# Tuning an antibody Fv against TusB, mutation by mutation

The starting design is an antibody Fv modelled against TusB, a sulfurtransferase complex subunit from Gammaproteobacteria.

Target sequence: MSTTLHILFSAELPPALARLWSPGDSLLLAGAAVTLALRARPDGGQPATALPAPVFALAADVQARGLGERWPAGTPLLEAEDWVRLVTRHDKSLSWS

Starting design: VH: QVQLQESGPGLVKPSETLSLTCTVSGFSYSFYRFHWVRQAPGKGLEWLGVISSDGSTNYNTPFTSRLTISVDTSKNQFSLKLSSVTAADTAVYYCARAYNDAFSHWGQGTLVTVSS VL: EIVLTQSPDFQSVTPKEKVTITCRASQSIETFIHWYQQKPDQSPKLLIKHMFMLASGIPSRFSGSGSGTDFTLTINSLEAEDAATYYCQQSYQYPLTFGQGTKLEIK

The predicted pose of the binder on its target:
């Protein structure tokens, strides 16, 4: 089965992302999309912006927005070297803006 | 190139306080948490606790009454104090820097022996 | 607290063979599992983070996989330099915990 790295650049989760999601896929939050990790909190209810898992965020984009000290533990931060490893683990990538 | 180095006395008497300092070079601390981990001779790794850049801490349960971790950001240092030590506290003590609580960088470790 | 149980405790292996080490968590920890290599008289070295992500500078013969409670570190063609003790560690919740370690020796 082909696996896809989904790279999201906007702060809005596209409905099509869930339809295209397959086992083995991963989500990378980049740019403004890193703010989605602050809104997608499971708290026992039905979260309106639940993110598919596993999900990661670029550390540089989080730092640029001053979000590092309040960053939630459930979305690991990636440095540039980590991004390369994440990309090479998947068969293809799909960017969403 | 982040480097961590532990410093402190290698011999501590029972009932006294073990005190160690970790000096961090080449750091940005806003994303990282700083940990102490120890390893008794011939044994596995034991997590002691963590301090965040804002000074907040979390300690492993057996150590909550004896352990203090502090940070001095002006000196790029964080410290461990473990009070009322016994022979069971003899171990190599490591400081470590974590990204998402995965320990990407470790100090070289310092052996602390608790002995009369 | 979350207990991590590694298997085996010890393994003697021939170079070039495939080696697997397992780590079982006492509850689901999703992908929040990390693997370390420690050689005698050295600090631990991060090999794999978040179940499958190879750390910087780690050879591609190392890989990780798993499913919530059962995790595997694989060395696909053992080199002599891979003789070491390996630890898994969870970051799902405090207190952070390590497995008891798996020692690999070369035959």
């Amino acid at each position: 089965m082909s696996t896809t790295l989904h790279i999201l650049f906007s702060a809005e989760l596209p409905p099509a992302l869930a339809r295209l999601w397959s086992p083995g896929d991963s989500l990378l939050l980049a740019g403004a999309a890193v703010t989605l990790a602050l809104r997608a909190r499971p708290d026992g209810g039905q979260p309106a912006t639940a993110l598919p898992a596993p999900v990661f965020a670029l550390a540089a984009d989080v730092q640029a927005r001053g979000l590092g000290e309040r960053w939630p533990a459930g979305t690991p931060l990636l440095e540039a070297e980590d991004w390369v490893r994440l990309v090479t683990r998947h068969d293809k990538s799909l960017s969403w803006s | 190139q982040v480097q961590l180095q532990e410093s402190g006395p290698g011999l501590v008497k029972p009932s006294e306080t073990l005190s160690l300092t970790c000096t961090v070079s080449g750091f940005s601390y806003s994303f990282y948490r700083f940990h102490w981990v120890r390893q008794a001779p011939g044994k596995g790794l034991e997590w002691l606790g963590v301090i965040s850049s804002d000074g907040s801490t979390n300690y492993n349960t057996p150590f909550t009454s004896r352990l203090t971790i502090s940070v001095d950001t002006s000196k790029n240092q964080f410290s461990l104090k473990l009070s009322s030590v016994t022979a069971a506290d003899t171990a190599v003590y490591y400081c470590a820097r974590a990204y998402n609580d995965a320990f990407s960088h470790w100090g070289q470790g310092t052996l602390v022996t608790v002995s009369s | 607290e979350i207990v991590l149980t590694q298997s085996p405790d010890f393994q003697s292996v021939t170079p070039k063979e495939k080696v697997t080490i397992t780590c079982r968590a006492s509850q689901s920890i999703e992908t929040f599992i990390h693997w370390y290599q420690q050689k005698p008289d050295q600090s631990p070295k991060l090999l794999i983070k978040h179940m499958f992500m190879l750390a910087s500078g780690i050879p591609s013969r190392f890989s990780g996989s798993g499913s919530g409670t059962d995790f595997t570190l694989t060395i696909n063609s053992l080199e002599a330099e891979d003789a070491a003790t390996y630890y898994c560690q969870q970051s799902y919740q405090y207190p952070l915990t390590f497995g008891q370690g798996t020692k690999l020796e070369i035959k």

All structures and mutation effects here come from a predictive model, not from measurement. Numbering is sequential along each chain. Antibody residues are marked heavy or light, and unmarked ones belong to TusB.

The heavy chain gathers around an exposed target loop. Heavy Phe31 and heavy Tyr99 both lie against Ala59 and Leu77, heavy Asn100 hydrogen bonds to the Leu77 backbone, and heavy Tyr32 hydrogen bonds to Glu79. Light Phe32 and light His50 meet Pro76 on the same loop. Light Phe52 and light Met53 reach the following helix, where framework residue light Lys49 forms a salt bridge with Asp82.

Each candidate is compared with its parent, the best design up to that point.

## Light Met53 to Leu

Light Met53, in CDR-L2, touches Phe56, Leu78 and Asp82. The Leu variant's predicted grip on the target is far tighter than before, and it becomes the parent.

Leucine settles against Arg85 and Leu86, while light Phe52 gains a backbone hydrogen bond to Arg89. The less flexible side chain may seat this loop better on the helix.

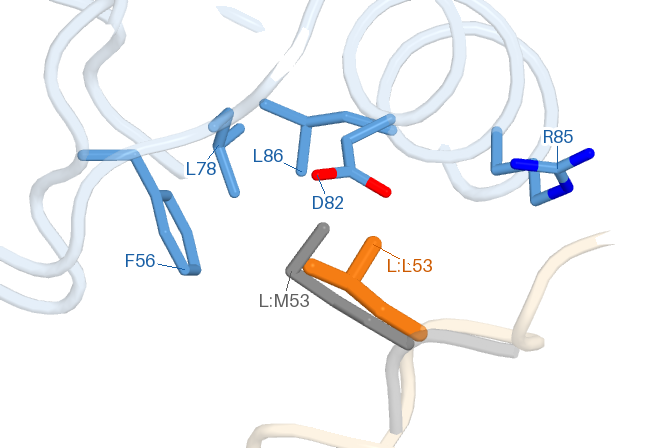
Light Met53 (gray) to Leu (orange), with target Phe56, Leu78, Asp82, Arg85 and Leu86 in blue. In every panel, a dashed line is a polar contact in that particular model; a bond that most other predictions lack is treated as absent in the text.

## Heavy Asn100 to Val

Heavy Asn100, in CDR-H3, rests on Pro76 and hydrogen bonds to the Leu77 backbone. Given Val here, the model expects greatly diminished binding, so the parent stays.

No reliable bound arrangement emerges. Valine's side chain cannot hydrogen bond, so losing that anchor is a likely cause.

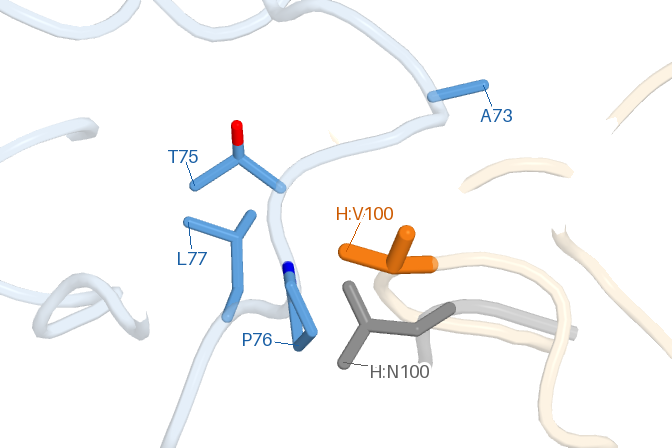
Heavy Asn100 to Val, with target Pro76 and Leu77.

## Light Leu53 to Val

Light Leu53 lies against Arg85 and Leu86. The predicted effect of shortening it to Val is detrimental, and leucine stays.

Valine touches Phe56 instead, light Leu54 picks up Arg85, and heavy Phe31 loses Ala59 and Gln63. Valine may be too short to hold the Fv in the same position.

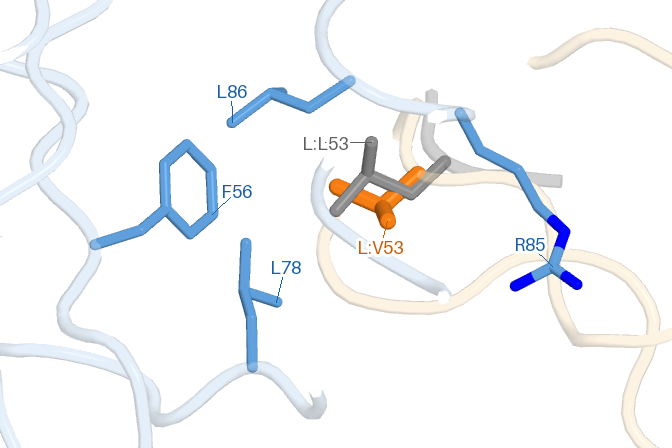
Light Leu53 to Val, with target Phe56, Arg85 and Leu86.

## Heavy Asn100 to Val, light Phe32 to Tyr, light Phe52 to Gln

Heavy Asn100 holds the Leu77 backbone, light Phe32 in CDR-L1 covers Gly74 and Pro76, and light Phe52 in CDR-L2 contacts Phe56, Leu86 and Arg89. In this model, the three mutations appear to leave the Fv much worse at binding, and none is kept.

The complex is too uncertain to interpret. The valine is already very damaging alone, so little can be concluded about the other two.

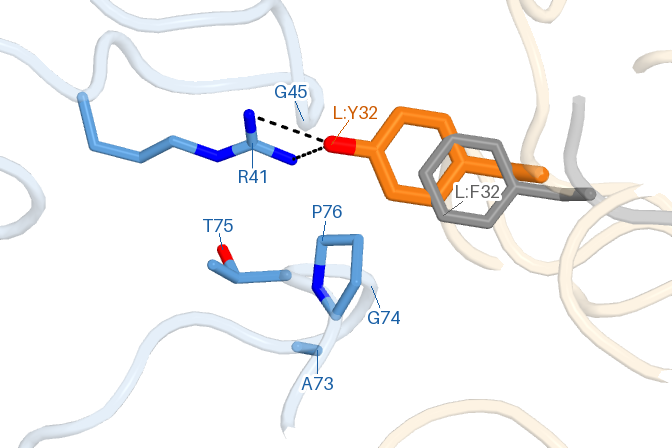
Light Phe32 to Tyr, with target Gly74 and Pro76.

## Heavy Tyr99 to Leu

Heavy Tyr99, in CDR-H3, touches Ala59, Leu77 and Glu79. The Leu variant's modelled grip is much tighter, making it the new parent.

Leucine keeps Leu77 and Glu79 but gives up Ala59, and heavy Phe31 loses Gln63. These contacts do not explain the gain, though a smaller aliphatic group may fit more comfortably here.

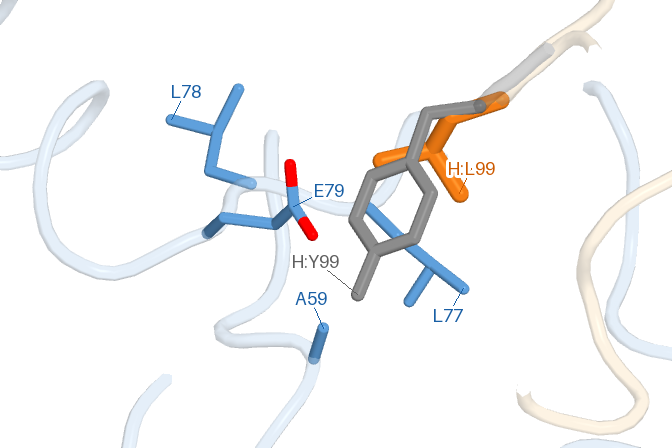
Heavy Tyr99 to Leu, with target Ala59, Leu77 and Glu79.

## Heavy Ser53 to Ala, light Thr31 to Tyr, light Leu54 to Gln

Heavy Ser53 in CDR-H2 has no lasting target contact, light Thr31 in CDR-L1 grazes Pro54, and light Leu54 in CDR-L2 just reaches Arg85. Given these mutations, the model expects improved binding, and all three carry forward.

Light Tyr31 spreads over Pro54, Phe56 and Pro76 and hydrogen bonds to the Val55 backbone, while light Phe52 gains Pro54. The other two mutated sites make no new contacts. Aromatic rings pair well with proline and phenylalanine, so tyrosine plausibly contributes, but this candidate cannot separate the three.

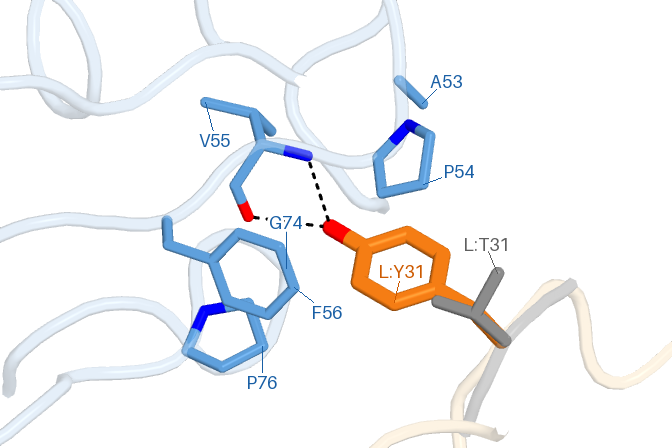
Light Thr31 to Tyr, with target Pro54, Val55, Phe56 and Pro76.

## Heavy Ala53 to Leu

Heavy Ala53 makes no consistent contact with TusB. The computed effect of Leu on binding is about neutral, and the parent stays.

Leucine finds no partner either, which probably explains the indifference.

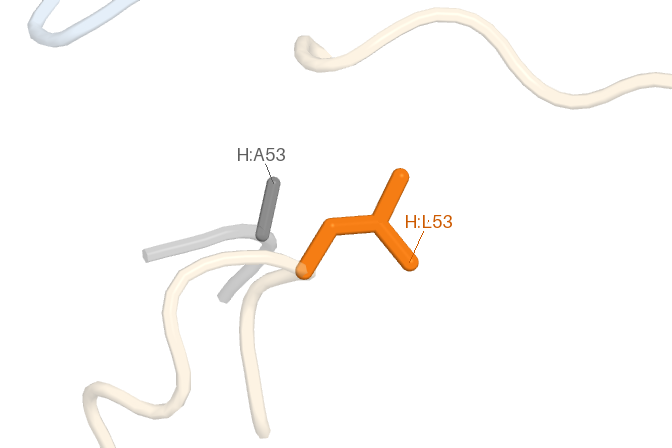
Heavy Ala53 to Leu, with no target residue near enough to draw.

## Light Phe52 to Ser

Light Phe52 sits among Pro54, Phe56, Leu86 and Arg89, with a backbone hydrogen bond to the last. In this model, Ser appears to leave the Fv worse at binding, so it is dropped.

Serine only brushes Arg89, and light Leu53 loses Leu78. A small polar group probably leaves this largely hydrophobic patch uncovered.

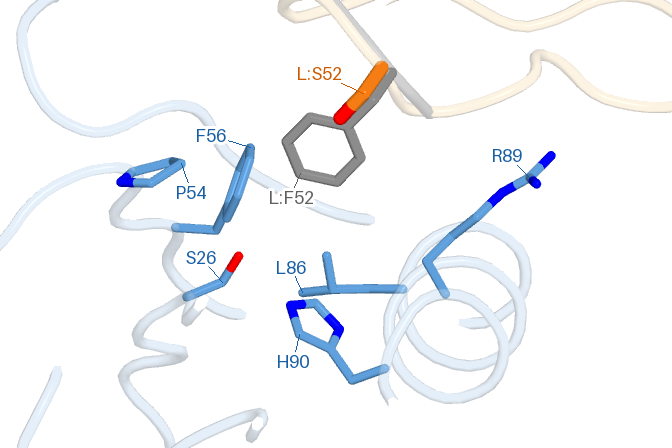
Light Phe52 to Ser, with target Pro54, Phe56, Leu86 and Arg89.

## Heavy Phe31 to Ser, light Phe52 to Asp, light Leu53 to Phe

Heavy Phe31 in CDR-H1 contacts Ala59, Gly68 and Leu77. Light Phe52 covers the Phe56 patch, and light Leu53 meets Leu78, Arg85 and Leu86. This variant's predicted grip is far looser, and the parent stands.

Heavy Ser31 keeps only Gly68, although its neighbors gain contacts. Light Asp52 forms a salt bridge with Arg89, light Phe53 reaches Phe56, Leu78, Leu86 and Arg89, and light Tyr31 loses its bond to Val55. The new interactions apparently cannot replace the original packing, though no single mutation can be blamed.

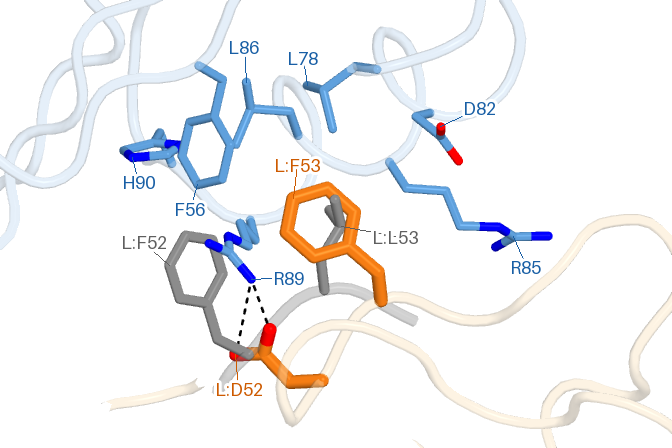
Light Leu53 to Phe and light Phe52 to Asp, with target Phe56, Leu78, Leu86 and Arg89.

## Heavy Leu99 to His, light Tyr31 to Ile, light Leu53 to Tyr

Heavy Leu99 touches Leu77 and Glu79, light Tyr31 spans Pro54, Phe56 and Pro76, and light Leu53 contacts Leu78, Arg85 and Leu86. Given these replacements, the model expects sharply diminished binding, and none carries forward.

The Fv has no dependable placement, so contacts offer no explanation. Swapping two leucines for more polar rings while removing a hydrogen-bonding tyrosine may disturb several sites at once.

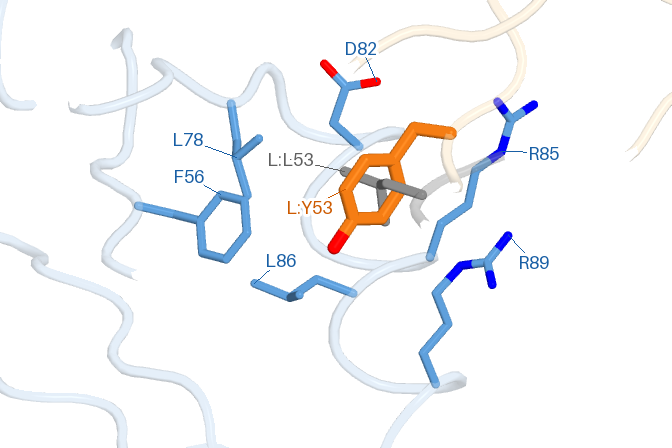
Light Leu53 to Tyr, with target Leu78, Arg85 and Leu86.

## Heavy Phe31 to Tyr, heavy Leu99 to Tyr, light Gln54 to Leu

Heavy Phe31 lies on Ala59, Gly68 and Leu77, heavy Leu99 meets Leu77 and Glu79, and light Gln54 skims Arg85. The predicted effect of this set, which includes two reversions, is detrimental. The parent stays.

Heavy Tyr31 loses Ala59 and heavy Asn100 stops packing against Leu77, while both reverted sites keep their partners. The result fits the earlier preference for heavy Leu99, although the other mutations may contribute.

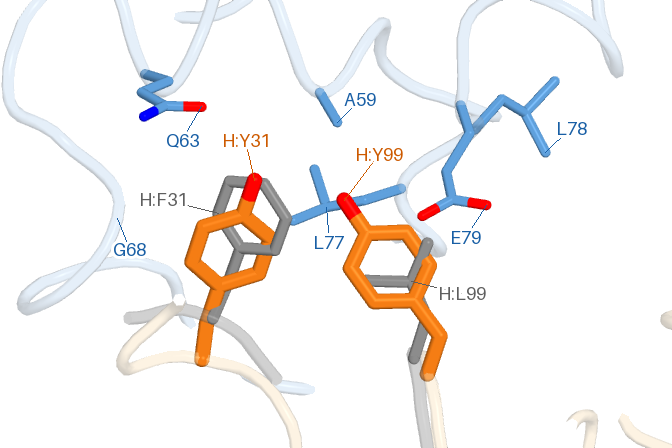
Heavy Phe31 to Tyr and heavy Leu99 to Tyr, with target Ala59, Gly68, Leu77 and Glu79.

## Light Lys49 to Asn, light Phe52 to Gln, light Ser56 to Asn

Light Lys49 pairs with Asp82, light Phe52 covers the Phe56 patch, and light Ser56 in CDR-L2 hydrogen bonds to Glu81. In this model, the combination appears to leave the Fv a poorer binder, and it is set aside.

Light Asn49 loses the salt bridge, light Gln52 holds only Arg89, and light Asn56 trades Glu81 for contact with Arg85. Light Leu53 also shifts from Leu78 and Arg85 toward Phe56. Both polar and hydrophobic losses could matter.

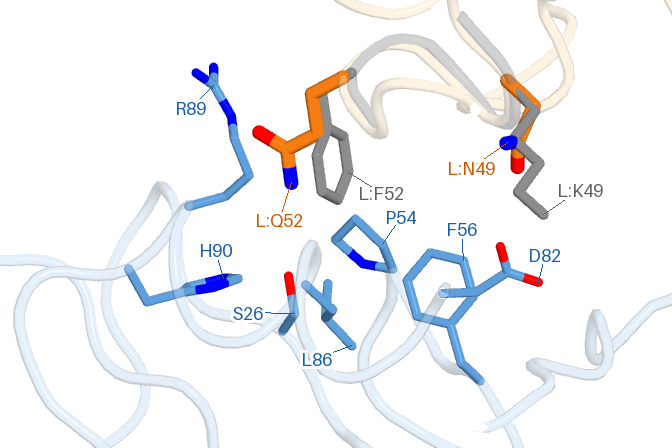
Light Phe52 to Gln and light Lys49 to Asn, with target Phe56, Asp82, Leu86 and Arg89.

## Heavy Phe31 to Trp, heavy Asn100 to Ile, light Phe52 to Glu

Heavy Phe31 touches Ala59, Gly68 and Leu77, heavy Asn100 holds Pro76 and Leu77, and light Phe52 spans Pro54, Phe56, Leu86 and Arg89. This variant's computed grip is much looser, so the parent remains.

Heavy Trp31 exchanges Ala59 for Gln63. Heavy Ile100 touches Leu77 without the hydrogen bond, and light Glu52 engages only Arg89, adding a salt bridge. That charge pair seems poor compensation for the lost anchor and ring.

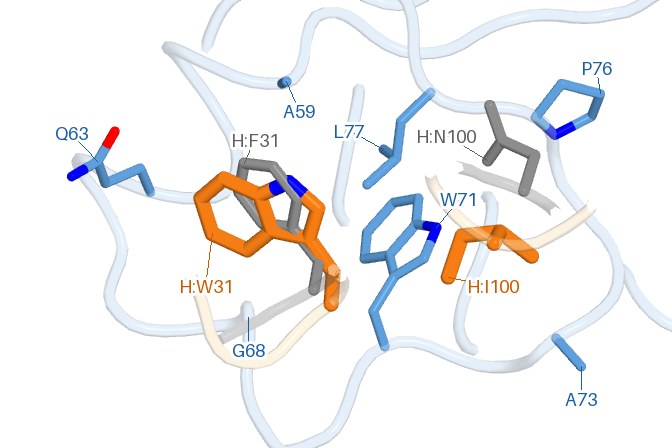
Heavy Phe31 to Trp and heavy Asn100 to Ile, with target Gln63, Gly68, Pro76 and Leu77.

## Light His50 to Trp

Light His50, in CDR-L2, rests on Phe56 and Pro76. Given Trp, the model expects essentially unaltered binding, and histidine stays.

Tryptophan keeps both partners. Heavy Arg97 gains a salt bridge with Glu79 and light Gln54 a backbone hydrogen bond to Arg85, while heavy Leu99 loses Glu79. Either ring seems adequate, and the other shifts may cancel.

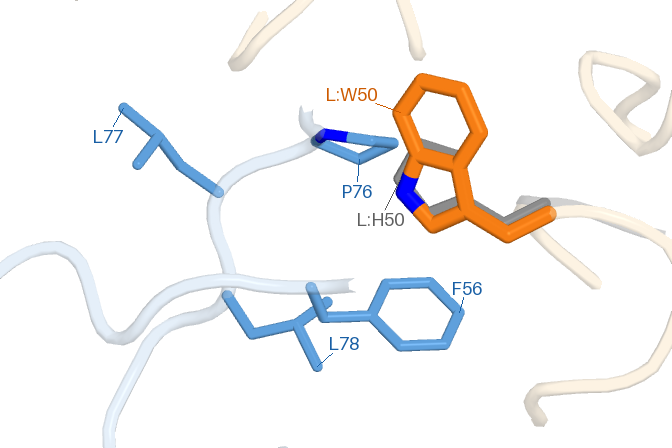
Light His50 to Trp, with target Phe56 and Pro76.

## Heavy Asn100 to Gly, light Tyr31 to Ser, light Phe52 to Met

Heavy Asn100 and light Tyr31 bond to the backbones of Leu77 and Val55 respectively, and light Phe52 covers the Phe56 patch. The predicted effect of these mutations is strongly detrimental, and all are dropped.

Heavy Gly100 only grazes Thr75, and light Ser31 scarcely reaches Pro54. Light Met52 keeps Phe56 and Arg89 but loses Pro54 and Leu86. Thinning the contacts of both chains together probably explains the size of the loss.

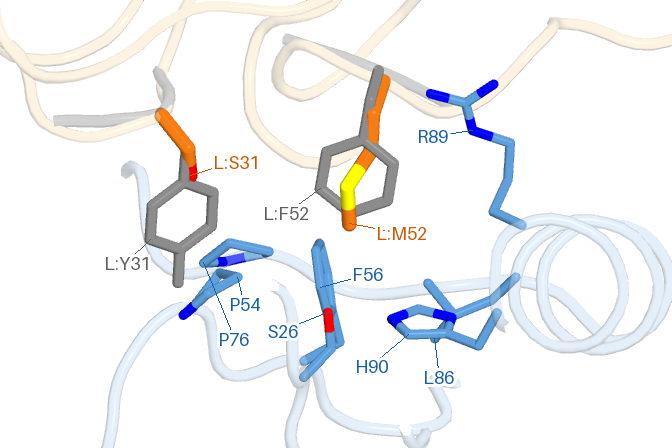
Light Phe52 to Met and light Tyr31 to Ser, with target Pro54, Phe56, Leu86 and Arg89.

## Heavy Tyr29 to Ser

Heavy Tyr29, in CDR-H1, leans on Gln63. In this model, Ser appears to leave the Fv neither clearly better nor worse at binding, so the parent is kept.

Serine makes no stable contact, while heavy Phe31 picks up Val62. The Gln63 contact looks dispensable or easily offset.

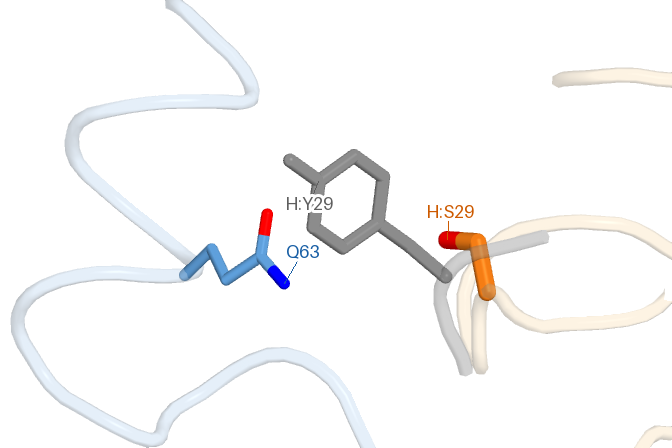
Heavy Tyr29 to Ser, with target Gln63.

## Light Tyr31 to Asn

Light Tyr31 covers Pro54, Phe56 and Pro76 and bonds to the Val55 backbone. The Asn variant's predicted grip is looser than before, and tyrosine stays.

Asparagine merely brushes Pro54 and Phe56, and light Phe52 loses Pro54. This single mutation supports a contribution from tyrosine itself, probably through its reach and ring surface.

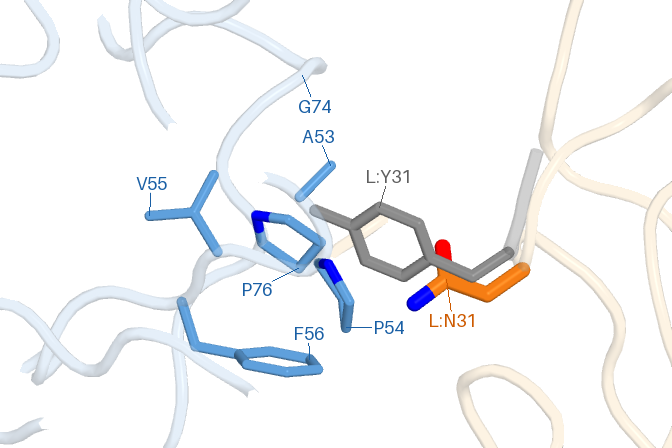
Light Tyr31 to Asn, with target Pro54, Val55, Phe56 and Pro76.

## The final design and what TusB wants

The best design carries heavy Ser53 to Ala, heavy Tyr99 to Leu, light Thr31 to Tyr, light Met53 to Leu and light Leu54 to Gln. It is predicted to bind far better than the start, with a confidently modelled interface.

Final design: VH: QVQLQESGPGLVKPSETLSLTCTVSGFSYSFYRFHWVRQAPGKGLEWLGVISADGSTNYNTPFTSRLTISVDTSKNQFSLKLSSVTAADTAVYYCARALNDAFSHWGQGTLVTVSS VL: EIVLTQSPDFQSVTPKEKVTITCRASQSIEYFIHWYQQKPDQSPKLLIKHMFLQASGIPSRFSGSGSGTDFTLTINSLEAEDAATYYCQQSYQYPLTFGQGTKLEIK

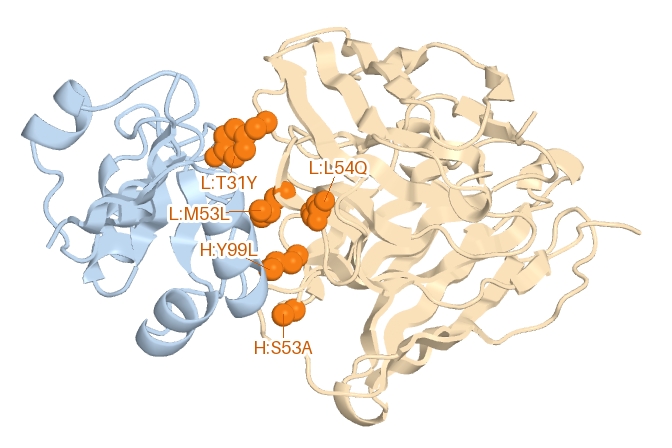
The final complex, with TusB in pale blue, the Fv in pale orange and side chains that differ from the start as orange spheres.

The predictions favor well-fitted hydrophobic cover, pinned by hydrogen bonds to the target backbone. On the heavy chain, that means Leu at position 99 against target Leu77, and Asn at 100 bonding to that residue's backbone. On the light chain, it means Tyr at 31 and Phe at 52 over target Pro54 and Phe56, with Leu at 53 against target Leu78, Arg85 and Leu86.

Heavy Phe31, light Lys49 and light Ser56 look worth keeping, though they change only in combinations. Heavy positions 29 and 53 and light position 50 tolerate the substitutions tried.

The predictions argue against Val at heavy 100, Tyr at heavy 99, Met or Val at light 53, and small polar residues at light 31 or 52. They also give no support to trading light Phe52 for an acid: both combinations that do so gain a salt bridge to target Arg89, yet are expected to bind far worse.